# Nanobody design against a crAss001_48 related protein

Target, a crAss001_48 related protein from Acinetobacter: MEGYRLFAKPQPPKNHIERMQSEKHELDVKLTALKAFLAKLGTDEAPLLTDEQVNSLELQAKAMEDYSDILGYRIEYDSEYLNAIGG

Starting nanobody, numbered sequentially along the chain: QVQLQESGGGLVMTGGSLRLSCAVSGRPAAILNVAWFRQAPGKEREFVSGMSFIPRGTYSADSVKDRFTISRDKTKNTVYLQMNSLKPEDTAVYYCAALVSDVSDGKVDPDAYNYWGQGTQVTVSS

Modelled complex:
Amino acid sequence: MEGYRLFAKPQPPKNHIERMQSEKHELDVKLTALKAFLAKLGTDEAPLLTDEQVNSLELQAKAMEDYSDILGYRIEYDSEYLNAIGG
Amino acid sequence: QVQLQESGGGLVMTGGSLRLSCAVSGRPAAILNVAWFRQAPGKEREFVSGMSFIPRGTYSADSVKDRFTISRDKTKNTVYLQMNSLKPEDTAVYYCAALVSDVSDGKVDPDAYNYWGQGTQVTVSS
């Protein structure tokens, strides 16, 4: 039933997963704020920006969302790997 | 501004499958959540299936969760609803809707959604 002890073999450090979780949380807060700013650009309250500035912010949001998704995948995979070597 | 356009509706036999598409344009990077709703004649609009982008997750009404799957192609800014094992009671106009406000997943109330498509008819015949 139980496999190998988690701490008896090389293992990803637990603080590594916690670091990724903290990084993802901070990223998601900033991404949510950027998405809210982008939502204003389609309204009468839109700040004055050039098309290039808008394009850059949209590319930035896309990059941040991809990064957030990759962190989520890594957190899930490393957590499952840790469980597999402990189970 | 965000615009949504549904496609993929049509007539299908009981037990058949359809895939609906919700193409997002305008400011797709602003979206936090996309959901599908449906409205049958004489009934209220009801939640079908949704996807949160932050954190990424999916959620579906109990009546469809084993038959319908929501997915996203980020490069095409398109959200899909794969509908399998269709039944006559699935007959409805299907709408996609988008949230741009800071609202978490699990939203099933149509009044929470900021933008709506025009709808696509799905008809399931016996």

All structures and binding effects described here are computed predictions, and none was measured.

## CDR1 and CDR2 against the target's helices

In round 1, R27S, A29R and I54F together rendered the binder far weaker in predicted binding. In CDR1, R27 had formed a salt bridge with target E58 and rested against L41, while A29 touched E58 and made a backbone hydrogen bond to target K35. In CDR2, I54 had lain against target D28, L31 and K35. The variant could not be placed reliably, and no single edit could be blamed.

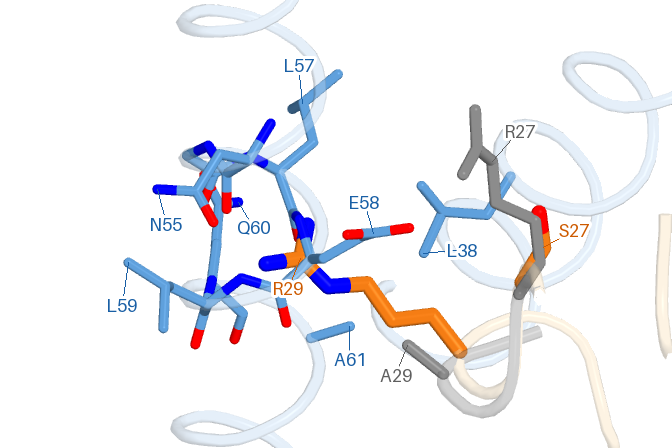
A29R and R27S are laid onto the earlier pose near target L38, E58 and A61, with old side chains gray, new ones orange and target residues blue. Only one of the repeated predictions is pictured each time, with dashes for its possible hydrogen bonds; the discussion ignores those that don't recur across predictions.

Round 2 tried A29P, A30W and I54V: predicted binding deteriorated sharply versus the best design so far, still the starting nanobody. Binder A30, in CDR1, had nestled against target L38 and A39. Tryptophan may have crowded that spot, or proline may have distorted the loop, but the new contacts were too uncertain to tell.

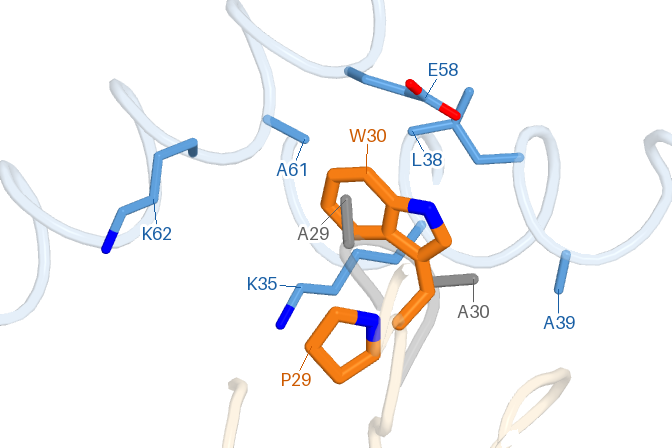
A30W and A29P are shown with target K35, L38, A39 and E58.

I'd call round 3's A30E a loser for predicted binding. The glutamate still lay against target L38 and A39, as alanine had. Those nonpolar side chains offered nothing to balance a charge, so the extra size and the cost of shedding water were both plausible penalties.

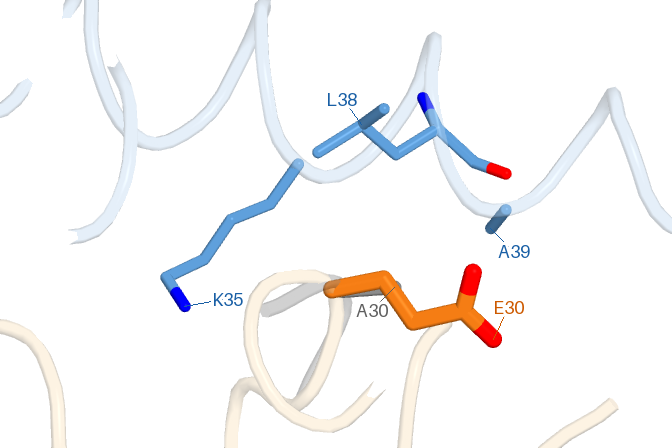
A30E is shown with target K35, L38 and A39.

When R27I, A29V and I54Y were introduced in round 4, modelled binding weakened greatly. Isoleucine could not reproduce the salt bridge to target E58, and the other edits added bulk at existing contacts with target K35. No dependable pose emerged, and the individual effects remained unresolved.

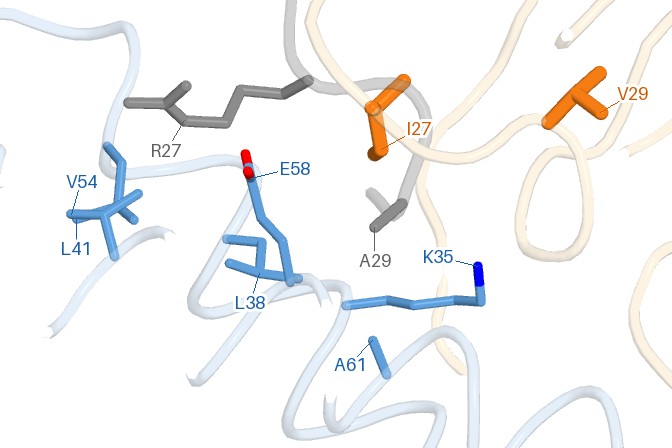
R27I and A29V are overlaid on the earlier pose beside target K35, L38, L41 and E58.

Round 5 brought R27H, A30D and D102N, and the binder was now predicted to bind far less readily. Histidine is shorter than arginine and mostly uncharged, making it a doubtful partner for target E58. Aspartate put a charge where alanine had met target L38 and A39, while binder D102, in CDR3, had lacked any stable contact. The model found no convincing placement, leaving each edit's share unknown.

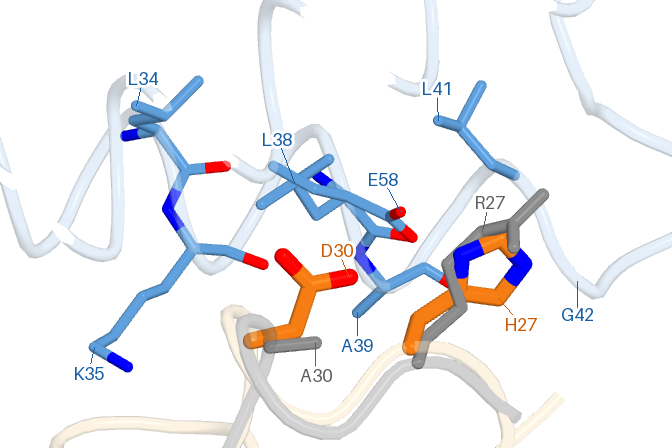
R27H and A30D are set onto the earlier pose near target L38, A39, L41 and E58.

## CDR2 beside target E65

In round 6, F53Q rendered the binder much less potent in predicted binding, with no trustworthy pose. Binder F53 had only grazed target E65, too little contact to explain the loss. The aromatic ring may instead have supported the shape of the binder's own loops.

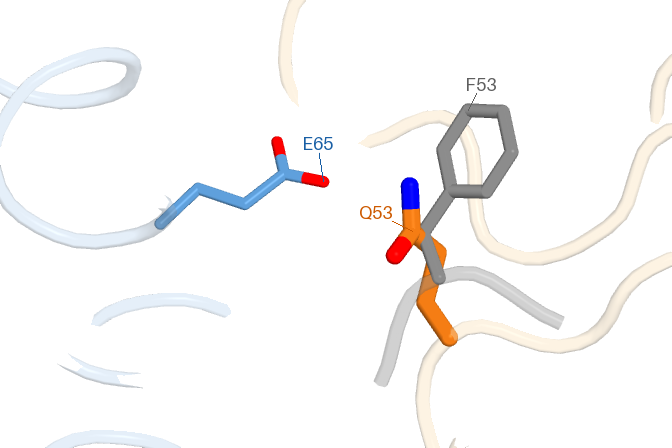
F53Q is superimposed on the earlier pose next to target E65.

## CDR1 and CDR3 around target K35 and A39

Round 7 combined L32M, S101G and G106V: predicted binding improved over the best design so far, and all three were carried forward. In CDR1, L32 had leaned on target K35, and the longer, more flexible methionine also reached target T32. In CDR3, S101 had made no lasting contact, whereas glycine brushed target A36 and A39. Binder position 106 had no consistent contact before or after. A closer fit along this helix was a plausible cause, but no edit could be credited alone.

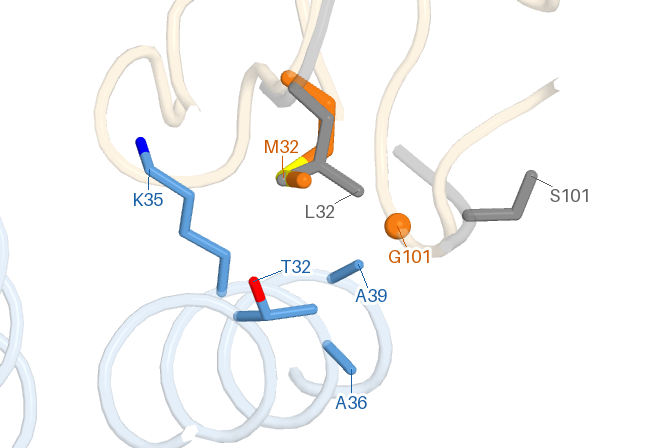
L32M and S101G are shown with target T32, K35, A36 and A39.

I'd call round 8's A30M a heavy loser for computed binding. Alanine's contact with target L38 and A39 gave way to an uncertain pose. Since nonpolar methionine failed here as well as charged glutamate, limited room seemed a better explanation than charge alone.

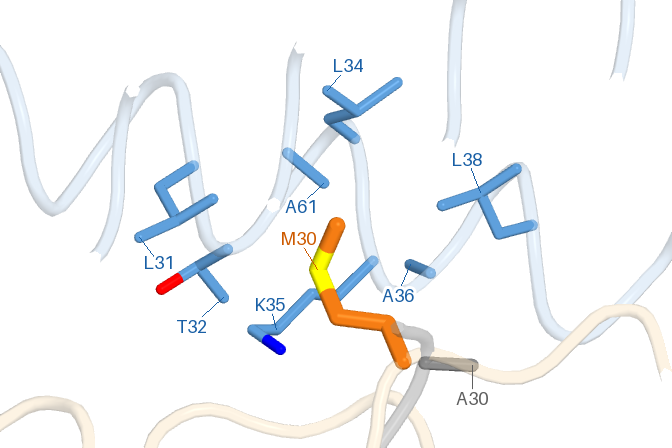
A30M is laid onto the earlier pose among target L34, K35, A36 and L38.

When P28I was introduced into CDR1 in round 9, predicted binding strengthened, and the edit was kept. The proline had made no regular contact, and isoleucine only skimmed target K35. Meanwhile, binder R27 lost its contact with target L38 and a hydrogen bond to the backbone of L41, both present in the preceding best design. The contacts did not explain the gain, though removing proline may have let the loop settle more comfortably.

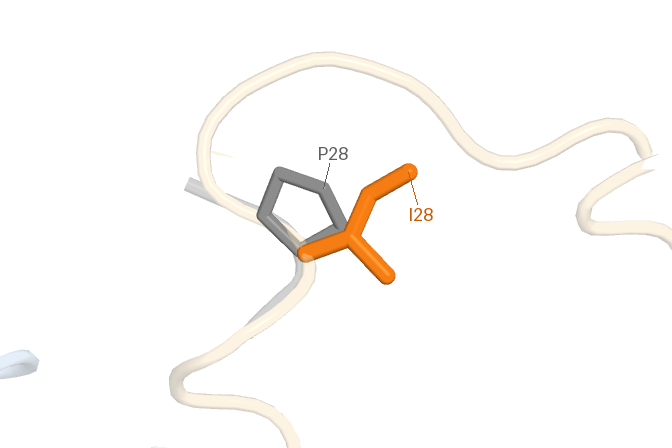
P28I is shown with no target residue close enough to be drawn.

Round 10 made I31Y in CDR1, and the binder was now expected to bind far less readily. Binder I31 had made a backbone hydrogen bond to target K35, but the variant had no reliable placement. Tyrosine retains the same backbone atoms, so its large ring may have displaced the loop that presented them.

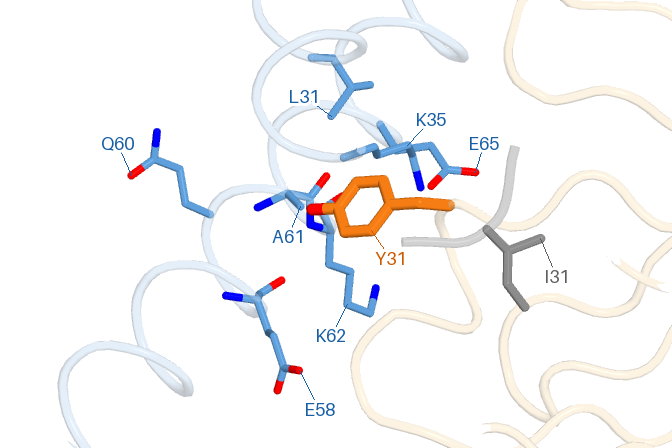
I31Y is overlaid on the earlier pose near target L31, K35, A61 and E65.

In round 11, R27Y rendered the binder less potent in predicted binding. Tyrosine lay against target L38 and E58 and made a hydrogen bond to the L38 backbone, but arginine's salt bridge with E58 was gone. Binder V100, in CDR3, also lost its contact with target A39. The new interactions apparently did not make up for these losses.

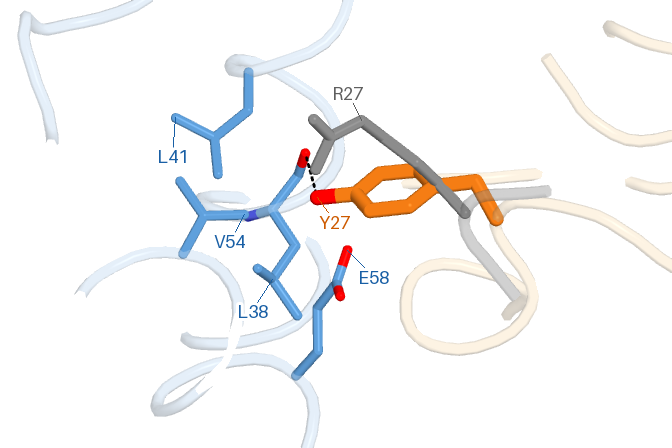
R27Y is shown with target L38, L41, V54 and E58.

Round 12 tested A29P alone: modelled binding fell steeply versus the best design so far, and the pose became uncertain. Alanine had touched target E58 and bonded through its backbone to K35. Proline restricts the backbone and lacks an amide hydrogen, so it may have disrupted the geometry behind that bond.

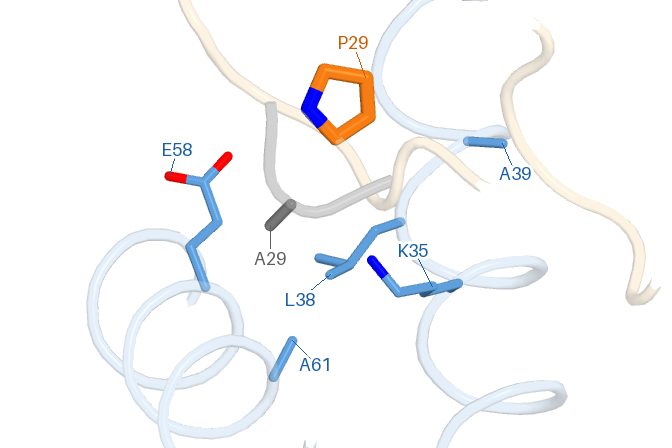
A29P is set onto the earlier pose beside target K35, L38 and E58.

## CDR2 against target D28, L31 and K35

I'd call round 13's I54L neutral for predicted binding, and it was not retained. Leucine kept isoleucine's contacts with target D28 and L31 but traded K35 for T32. Nearby in CDR2, R56 lost its salt bridge with target D69. The patch seemed to tolerate a differently branched side chain of the same size.

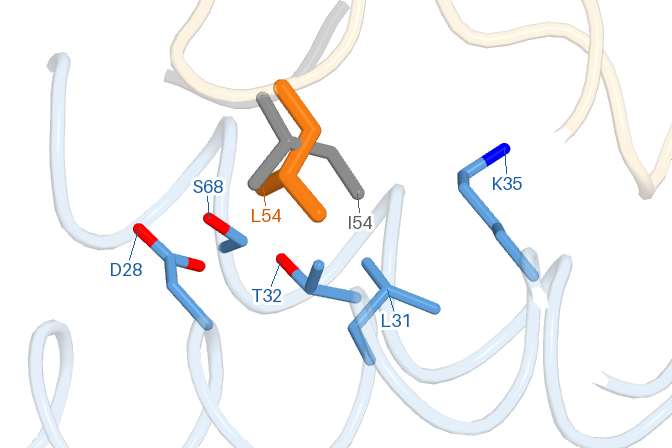
I54L is shown with target D28, L31, T32 and K35.

When I54V was introduced alone in round 14, predicted binding improved, and valine was carried forward. It touched target D28, L31 and K35 just as isoleucine had, so the contacts did not account for the gain. A shorter side chain with the same branching may have fitted more easily. Its presence in round 2's failed combination had concealed a useful edit.

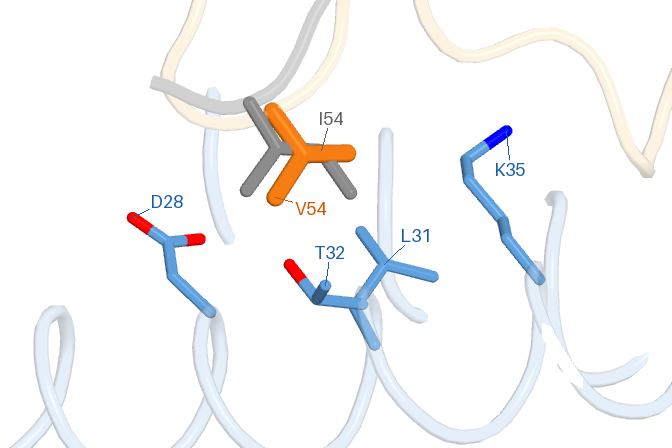
I54V is shown with target D28, L31, T32 and K35.

## The loops facing target E58, E65 and A39

Round 15 made A29I, and the binder was now predicted to bind less readily. Isoleucine preserved the backbone bond to target K35 and the contact with E58, and also reached target A61 and K62. Touching more of the target did not help, perhaps because this position suited a small residue that left the loop unstrained.

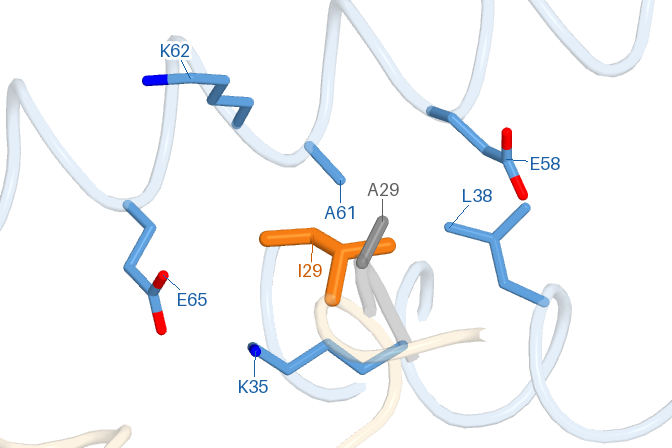
A29I is shown with target K35, E58, A61 and K62.

In round 16, M32L, F53Q and G101E together rendered the binder far weaker in computed binding, without a credible pose. They reverted the methionine that had met target T32 and K35, removed the ring beside target E65, and put a charge where glycine had brushed target A39. F53Q had been very damaging alone in round 6 and could have sufficed here, so little could be concluded about the other edits.

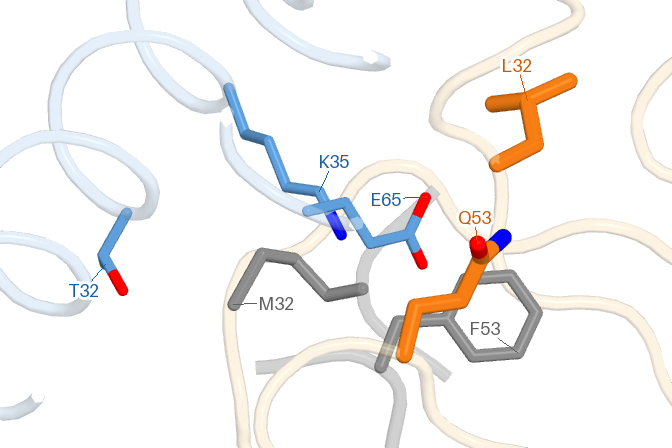
F53Q and M32L are shown with target T32, K35 and E65.

Round 17 tried G101D: predicted binding deteriorated versus the best design so far. Glycine's light touch on target A39 disappeared, and aspartate found no stable partner. A charge probably suited this nonpolar spot poorly, or CDR3 may have needed glycine's flexibility.

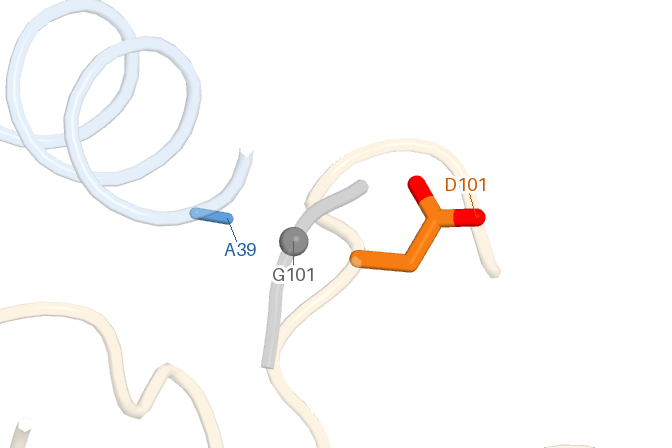
G101D is shown with target A39.

Round 18 repeated R27Y, now with binder V54 in place, and I'd again call it a loser for predicted binding. Tyrosine once more exchanged the salt bridge to target E58 for contact with L38 and E58 and a hydrogen bond to the L38 backbone. No loss at binder V100 appeared this time, which pointed to the missing charge pair as the likelier cause.

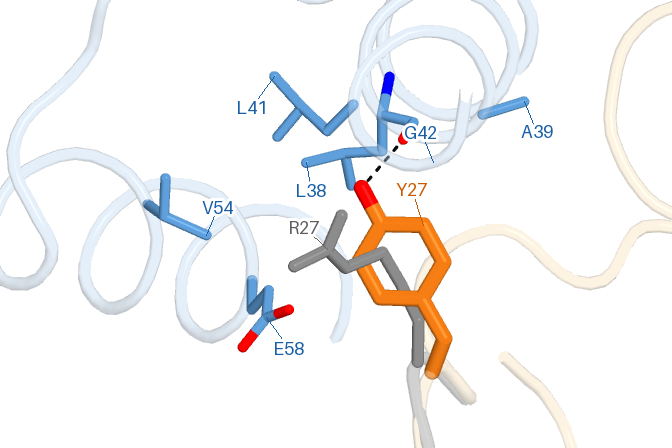
R27Y is shown with target L38, A39, L41 and E58.

## The resulting complex

The best design overall came from round 14 and carried P28I, L32M, I54V, S101G and G106V. It was predicted to bind far better than the starting nanobody, although confidence in its modelled interface was only moderate.

Its sequence: QVQLQESGGGLVMTGGSLRLSCAVSGRIAAIMNVAWFRQAPGKEREFVSGMSFVPRGTYSADSVKDRFTISRDKTKNTVYLQMNSLKPEDTAVYYCAALVGDVSDVKVDPDAYNYWGQGTQVTVSS

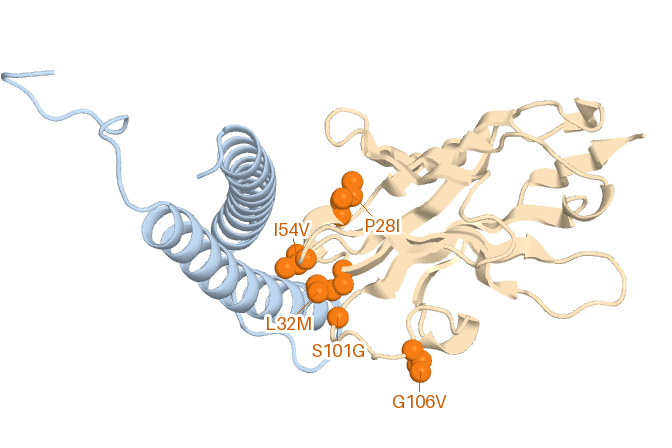
The whole final complex is shown with the target pale blue, the binder pale orange and the side chains that differ from the start as orange spheres.

## What this target wants from a binder

The predictions favored a close fit to the helical face around target K35, L38 and A39. Binder A29 and I31 supplied backbone hydrogen bonds to K35, and A30 sat against L38 and A39. They favored keeping alanine at binder positions 29 and 30 and isoleucine at 31, with a compact aliphatic residue at 54, ideally valine, against target D28, L31 and K35. Isoleucine was preferred to proline at binder position 28. Binder M32, G101 and V106 were favored as a group, and F53 mattered despite its slight contact.

The modelled interface also paired positive binder side chains with the target's acidic residues: R27 with E58, framework R72 with E65, and framework K74 with D66 and D69. Only the first of these pairings was tested by editing. Binder R56 ended up resting against target D69 without its original salt bridge, and V100 lay against target A39, also without being edited.

The predictions argued against added bulk at binder positions 29 to 31, proline at 29, acidic residues at 30 or 101, glutamine at 53, and giving up the arginine at 27, even for new contacts.